The residue to notice first at this site is a lysine: the only positively charged side chain in a largely greasy patch, with an aspartate one helical turn further along. A binder has to satisfy both charges while covering the hydrophobic surface around them.

The target is a nucleotidyl transferase AbiEii/AbiGii toxin family protein from bacteria, possibly one domain of it. Everything below, structures and outcomes alike, comes from computation; nothing was measured in the lab.

Target sequence: MIQLDEILQDIEATSDLLERGVKLAGAVSKVFADAGHELVVVGGSAVEIYTEGAYMSGDIDFCRRNLAPIPLRQAQDIMSLLGATGGPRSWKVAGLYIDLLGLLENESLAPCRTIDTPYGPVTVMPPELVLVERALSAFYPQVSQDARDVAQKMLVACISGCTPVDWEEIDRLASLPEFNIKDELALLKKETEDELKKNN

Starting nanobody: QVQLVETGGGLVQPGGSLRLSCTASGFSVSIFFMTWYRQAPGKQRELVAVINPGDDSTNYTDSVRGRFTISRDNTKNMVYLQMNSLKPEDTAVYYCNVGDWLSWGQGTQVTVSS

Predicted structure:
């Protein structure tokens, strides 16, 4: 067992950005779990993890998994223990940025994934849901090439088998009214498959 | 700065009682799982007792259940371990902690000997 100060110093000294972010996500998840709050890495950070750094996020985004909200004062106390500045949603910790976003929404039948880190396990949003949310961002509220590029990097990880996924679950999620992205995702998937064949 | 300071250890006869105290500064004990660990000479540290945030529910390792009681005083920012019916096997350095890996103090020695 090691002291929190030593953990934060190790994180700040870690030059590889994926490794540094994964370590910080572990430490943050552990301190919140020690206060009874389960966090889940979502958004661009989840893409970064699933693509093994092919996509690089600037922030680490967390949602809570428990229905009970984290009281703002309690979140402040926890983040102050980590040496954080800012808040109440966006924080700077150990030279990286963290967002505490709220309750993890949208049902998925596929489980969240867990990765082991030196400072504790990290729960990550189901890759099926990550892919569908990234695909939605590529087209809505307006077409975005940057968001499209992110969705394609996630598709590469899924198609290649680097991140195993349940394609039936992806189809189910993409068909839900809150996403309604099935045709657009199929187009992106086809384009990504074609690009992978050209390069192989 | 996070600090945890354990006090209340000492020499006691078998069957005796001690109350250990843990004074926390730099954070509130009310928001975390607070724990007592102990380490006997030549052994690895072992969990003794846990008190949960929120409802103050507790759990204990089997060898101390019914004899030891963990509690906390949020006003004083302290955690306690009441140790009754002490046995020679309880001889160890006792440590207060947040969960299982956050800051450790120097501990307090408990020696149970006739």

Numbering runs sequentially along each chain, so it won't match standard antibody schemes. The lysine is target Lys30 and the aspartate is Asp34. Around them lie target helix residues Leu4, Ile7, Val31, Ala35, Gln74, Ile78 and Leu81, plus the loop residues Met1 to Gln3 and Tyr119. In the starting model, binder CDR1 (Ile31, Phe32, Phe33) covers Gln74, Asp34 and the nearby hydrophobics. CDR3 brings Asp100 to Lys30, Trp101 to Leu4, Ile7, Lys30 and Val31, and Leu102 to Leu4.

### Mutant 1: Leu102Tyr

This CDR3 replacement made a poorer predicted binder, so the running best was still the starting design. Binder Leu102 had rested against target Leu4. The model gave no dependable placement for Tyr102, so its new contacts can't be read. A larger, more polar side chain may simply suit that greasy spot less well.

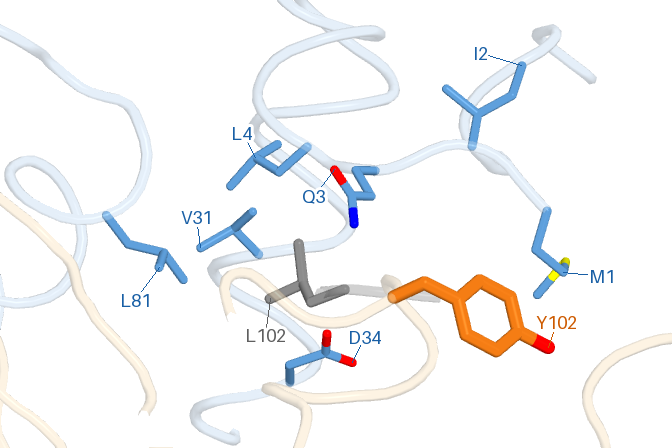
Close-up of Leu102Tyr near target residues Met1, Ile2, Gln3, Leu4, Val31, Asp34 and Leu81, with the old side chain in gray, the new one in orange and the target in blue. In every panel, a dashed line is a polar contact in that particular model; the text follows the consensus of the predictions, so the two can differ.

### Mutant 2: Pro53Gly and Trp101Phe

With both replacements in place, predicted binding was reduced, and the running best stayed put. Binder Pro53, in CDR2, had made only slight contact with target Ala35 and Gly36, whereas Trp101 covered Leu4, Ile7, Lys30 and Val31. Neither new residue was placed reliably. The smaller aromatic ring may have covered less surface, but the pair can't be separated here.

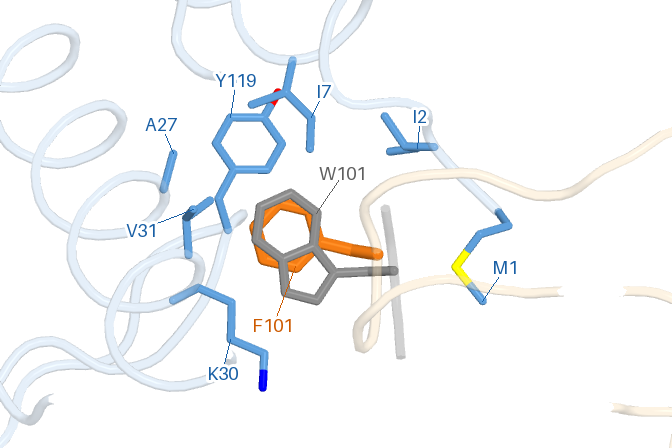
Close-up of Trp101Phe near target residues Met1, Ile2, Ile7, Ala27, Lys30, Val31 and Tyr119.

### Mutant 3: Phe32Leu and Leu102Tyr

The pair was predicted to be deleterious, leaving the running best unchanged. Phe32, in binder CDR1, had reached five target residues: Val31, Asp34, Ala35, Ile78 and Leu81. Leucine is smaller and lacks the aromatic ring, so it probably fills that area less completely. Leu102Tyr had already scored poorly alone, though, so Phe32Leu can't take all the blame, and the model was unsure where either new side chain sits.

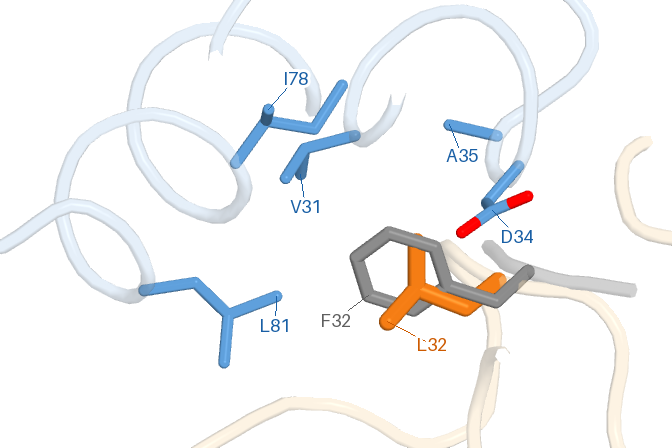
Close-up of Phe32Leu near target residues Val31, Asp34, Ala35, Ile78 and Leu81.

### Mutant 4: Asp100Ser

Predicted affinity rose, and this CDR3 replacement became part of the running best. Binder Asp100 had formed a salt bridge with target Lys30 but also sat close to the like-charged Asp34. Ser100 still lay against Lys30 and now hydrogen-bonded to Asp34, including through its backbone. Relief of the repulsion probably outweighed the lost salt bridge. Binder Ile31 also gained a backbone hydrogen bond to target Gln74.

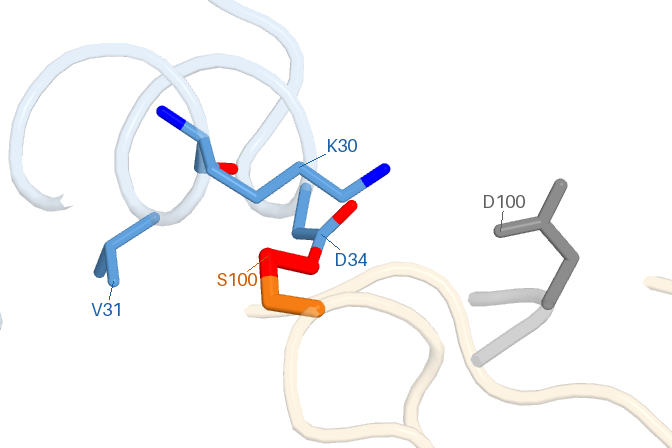
Close-up of Asp100Ser near target residues Lys30, Val31 and Asp34, with the old binder laid onto the new pose.

### Mutant 5: Trp101Tyr and Leu102Ile

Together these neighboring CDR3 replacements were computed to be strongly favorable, and both were carried forward. Binder Trp101 had been lying on target Leu4, Val31 and Leu81. Tyr101 instead covered Ile2, Leu4, Ile7, Lys30 and Tyr119, paired backbone to backbone with Leu4, and used its side chain to hydrogen-bond to the backbone of Tyr119. Ile102 made only light contact with Val31 and Leu81. Some CDR1 contacts were lost, including Phe27 on Leu81. Tyrosine's mix of ring and hydroxyl plausibly helped, but this mutant alone can't divide the credit.

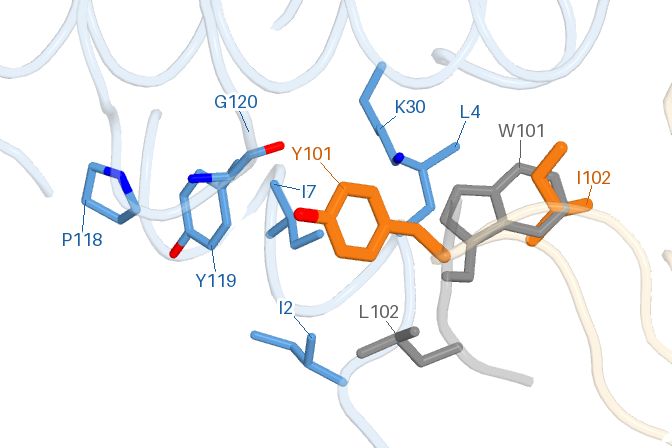
Close-up of Trp101Tyr and Leu102Ile near target residues Ile2, Leu4, Ile7, Lys30, Pro118, Tyr119 and Gly120.

### Mutant 6: Phe32Leu and Ile102Phe

This combination came out as a poorer predicted binder, and neither replacement was kept. Leu32 still touched target Asp34, Ala35 and Leu81 but no longer Ile78. Phe102 shifted its light contacts from Val31 and Leu81 to Met1 and Ile2. Nearby, binder Ile31 lost its packing on Gln74 and Ile78. Reduced hydrophobic cover from the smaller Leu32 is one possible reason, though the two changes remain entangled.

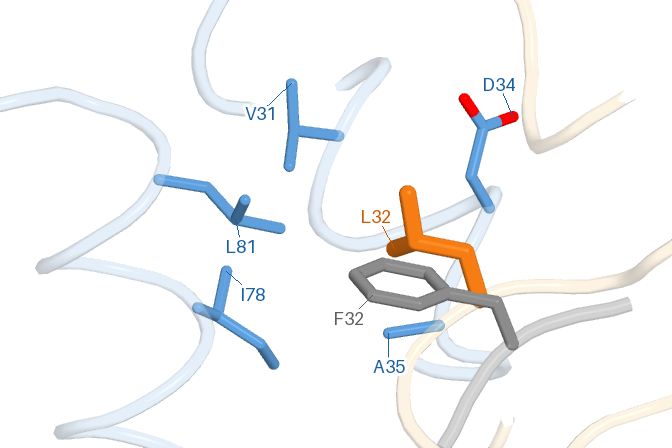
Close-up of Phe32Leu near target residues Val31, Asp34, Ala35, Ile78 and Leu81.

### Mutant 7: Phe32Asp and Ser100Lys

Predicted affinity fell sharply, so the running best held. Phe32 had covered target Asp34, Ala35, Ile78 and Leu81, while Ser100 sat against Lys30 and hydrogen-bonded to Asp34 through its backbone. The replacements would put a negative charge near Asp34 and a positive one near Lys30, so like-charge repulsion is a reasonable suspicion. No trustworthy pose emerged to confirm it, or to separate the two effects.

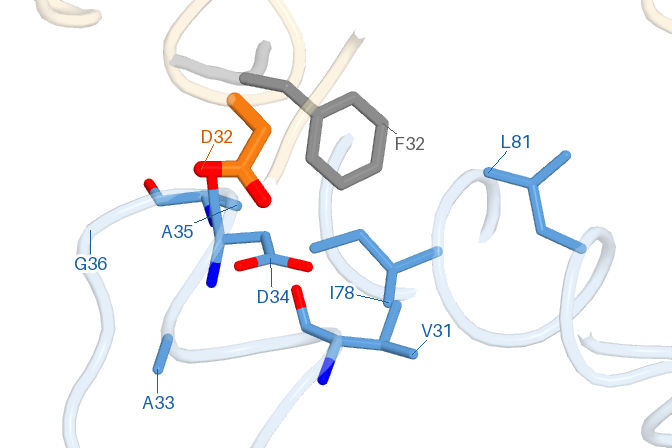
Close-up of Phe32Asp near target residues Val31, Ala33, Asp34, Ala35, Gly36, Ile78 and Leu81, with the mutant laid onto the earlier design's pose.

### Mutant 8: Pro53Gly

On its own in this background, the CDR2 replacement was predicted to be beneficial, and it joined the running best. Yet Gly53 has no steady contact with the target, where Pro53 had at least brushed Ala35 and Gly36. Elsewhere, binder Phe27 regained Leu81, Phe32 regained Val31, and Ser100 added a hydrogen bond to Asp34, while Tyr101 let go of Ile2. Glycine's flexibility might have allowed a small resettling, but the contacts don't prove it.

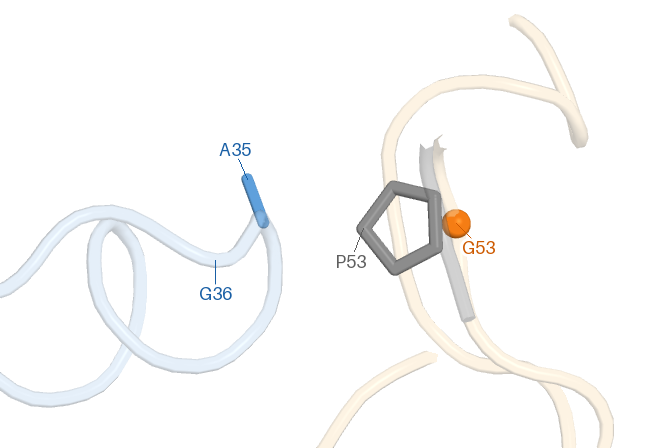
Close-up of Pro53Gly near target residues Ala35 and Gly36.

### Mutant 9: Ile102Val

Although this is a small change, predicted binding was greatly reduced, and Ile102 stayed. In the running best, that CDR3 side chain packed on target Leu4 and Val31. Valine is also hydrophobic but slightly smaller, so lost reach may matter. That seems a thin explanation for so large a drop, and the mutant's own contacts could not be resolved.

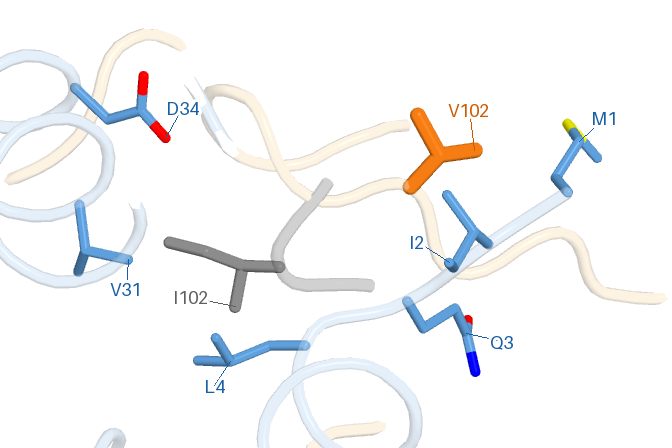
Close-up of Ile102Val near target residues Met1, Ile2, Gln3, Leu4, Val31 and Asp34, with the mutant laid onto the earlier design's pose.

### Mutant 10: Tyr101Ser

This replacement was computed to be highly unfavorable, and the running best kept Tyr101. That residue had covered target Leu4, Ile7, Lys30 and Tyr119, with its side chain hydrogen-bonded to the backbone of Tyr119. Ser101 kept the backbone pairing with Leu4 but otherwise touched only Met1. Loss of the large aromatic side chain is the likely cause. Binder Phe27, Ser100 and Trp104 lost contacts as well.

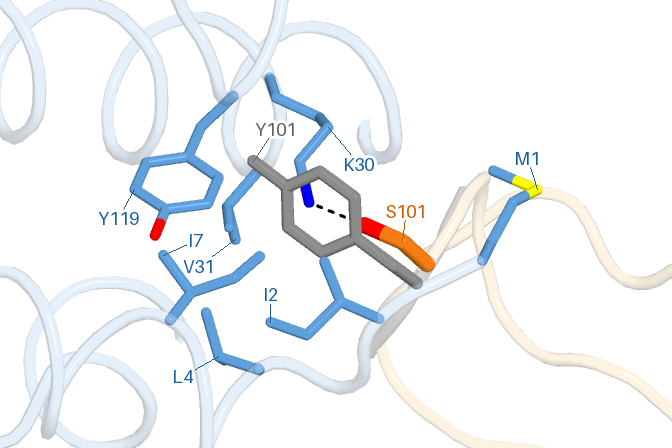
Close-up of Tyr101Ser near target residues Met1, Ile2, Leu4, Ile7, Lys30, Val31 and Tyr119.

### Mutant 11: Tyr101Phe

Again a much poorer predicted binder resulted, and Tyr101 remained in the running best. Phe101 kept the backbone pairing with target Leu4 and the packing on Leu4, Ile7 and Lys30, even adding Val31. What it lost was Tyr119, both the packing and the hydrogen bond. Since phenylalanine lacks only the hydroxyl, that polar group appears important. Binder Ile102 also came away from Leu4 and Val31.

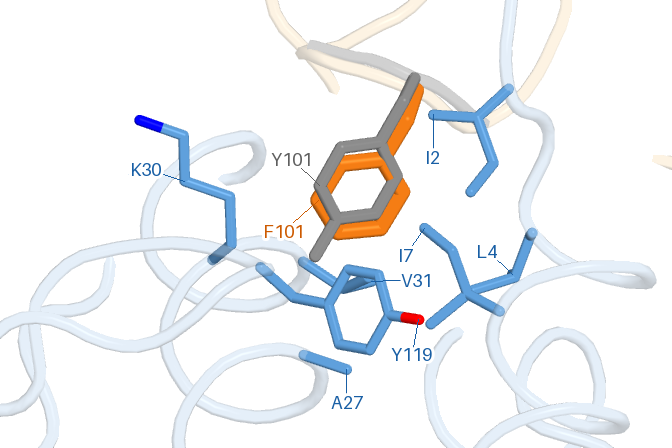
Close-up of Tyr101Phe near target residues Ile2, Leu4, Ile7, Ala27, Lys30, Val31 and Tyr119.

### Mutant 12: Ile102Gly

Removing this CDR3 side chain was predicted to be severely deleterious, and the running best did not change. Ile102 had packed on target Leu4 and Val31, and glycine has no side chain with which to replace that hydrophobic cover. The model could not place Gly102 with confidence, so any wider disturbance of the loop stays unseen.

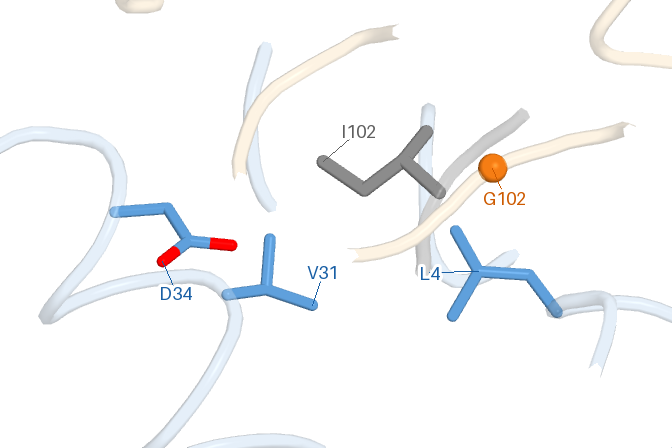
Close-up of Ile102Gly near target residues Leu4, Val31 and Asp34.

### Mutant 13: Ser100Val and Ser103Thr

Predicted binding dropped a long way with these two CDR3 replacements, and both were left behind. Binder Ser100 had packed on target Lys30 and hydrogen-bonded to Asp34, while Ser103 only grazed Gln3. Valine's side chain cannot hydrogen-bond, which fits poorly beside a charged aspartate. Still, the replacements came together, and neither was confidently positioned.

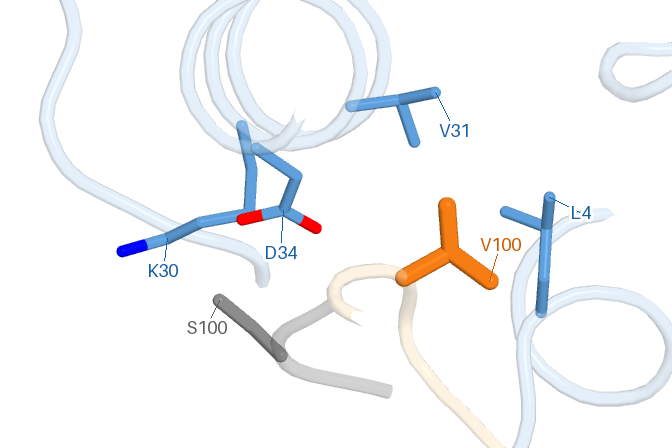
Close-up of Ser100Val near target residues Leu4, Lys30, Val31 and Asp34, with the mutant laid onto the earlier design's pose.

### Mutant 14: Ile31Asn

The model judged this CDR1 replacement strongly unfavorable, so Ile31 was retained. It had packed on target Gln74 and Ile78. Asparagine is polar and would be expected to cover Ile78 less well, although its position in the complex was too uncertain to show what it touches.

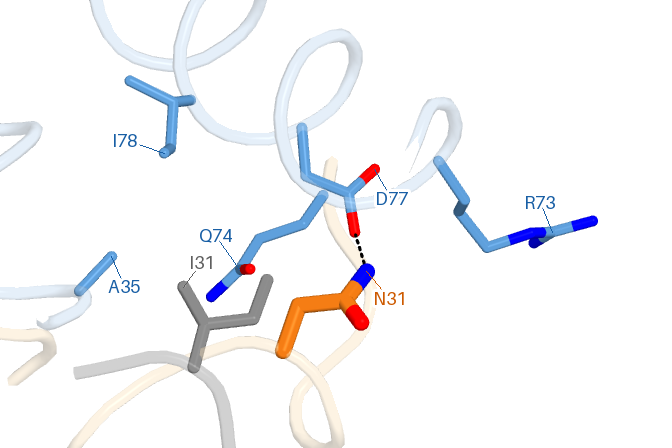
Close-up of Ile31Asn near target residues Ala35, Arg73, Gln74, Asp77 and Ile78.

### Mutant 15: Gly26Glu and Ile31Trp

Here too predicted affinity fell heavily, and the running best was untouched. Trp31 kept its packing on target Gln74 and gained both packing and a hydrogen bond at Asp77, but gave up Ile78. Glu26 only skimmed Leu81, as Gly26 had. In CDR3, Tyr101 lost its packing on Tyr119 and Ile102 lost Leu4. The bulk of tryptophan may have disturbed the fit, but the contacts don't settle which replacement did the harm.

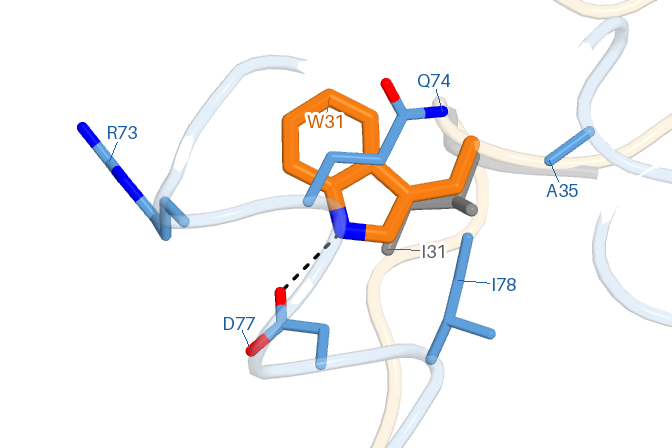
Close-up of Ile31Trp near target residues Ala35, Arg73, Gln74, Asp77 and Ile78.

### Mutant 16: Gly99His

This last replacement was also a far poorer predicted binder, and it was not adopted. Binder Gly99, in CDR3, sits just beside target Asp34 with only slight contact. Histidine is much bulkier and may not fit there, but without a reliable pose that remains a guess.

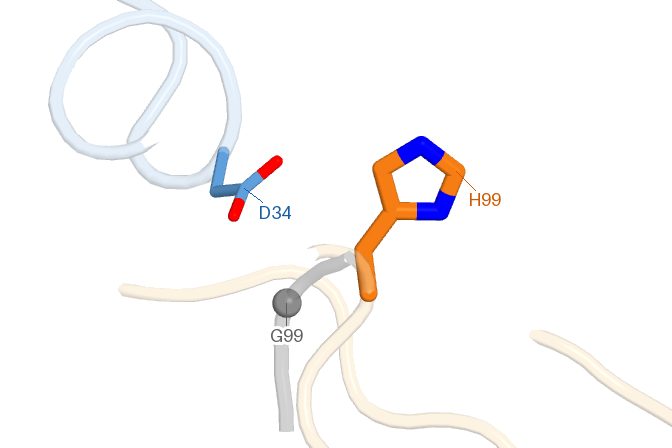
Close-up of Gly99His near target residue Asp34, with the mutant laid onto the earlier design's pose.

### What this target wants from a binder

The overall best was therefore the mutant 8 design, carrying Pro53Gly, Asp100Ser, Trp101Tyr and Leu102Ile. Its predicted affinity is far above that of the starting nanobody.

Final sequence: QVQLVETGGGLVQPGGSLRLSCTASGFSVSIFFMTWYRQAPGKQRELVAVINGGDDSTNYTDSVRGRFTISRDNTKNMVYLQMNSLKPEDTAVYYCNVGSYISWGQGTQVTVSS

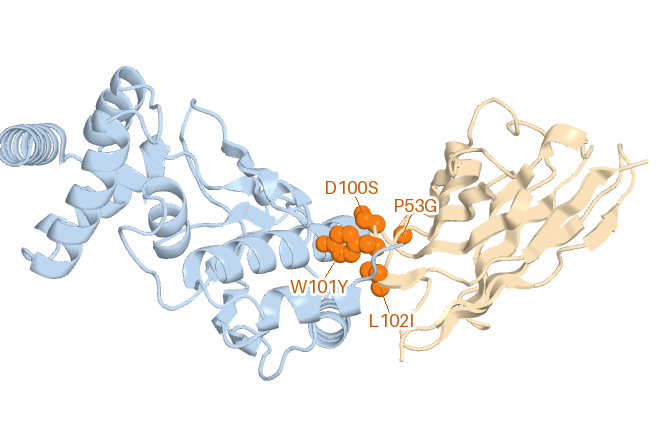
The whole final complex, with the target in pale blue, the binder in pale orange and the side chains that differ from the start shown as orange spheres.

The predictions favor a small, uncharged, hydrogen-bonding residue at binder position 100, between target Lys30 and Asp34. Serine beat aspartate there directly; lysine and valine also did badly, but only alongside other changes. Position 101 favors tyrosine, which needs both its ring, for Leu4, Ile7 and Lys30, and its hydroxyl, for Tyr119: serine and phenylalanine each failed alone.

Position 102 favors isoleucine against Leu4 and Val31, with valine and glycine both much worse. In CDR1, a hydrophobic Ile31 suits Gln74 and Ile78, and asparagine does not; the case against tryptophan is less clear. Phe32 appears to be worth keeping over Val31, Ala35, Ile78 and Leu81, though its replacements were only tried in pairs. Glycine is favored at position 53, for reasons the contacts leave open, and at 99, where histidine fared badly.

Above all, avoid placing a negative charge by Asp34, trimming the hydrophobic cover, or assuming that a near-identical side chain will do.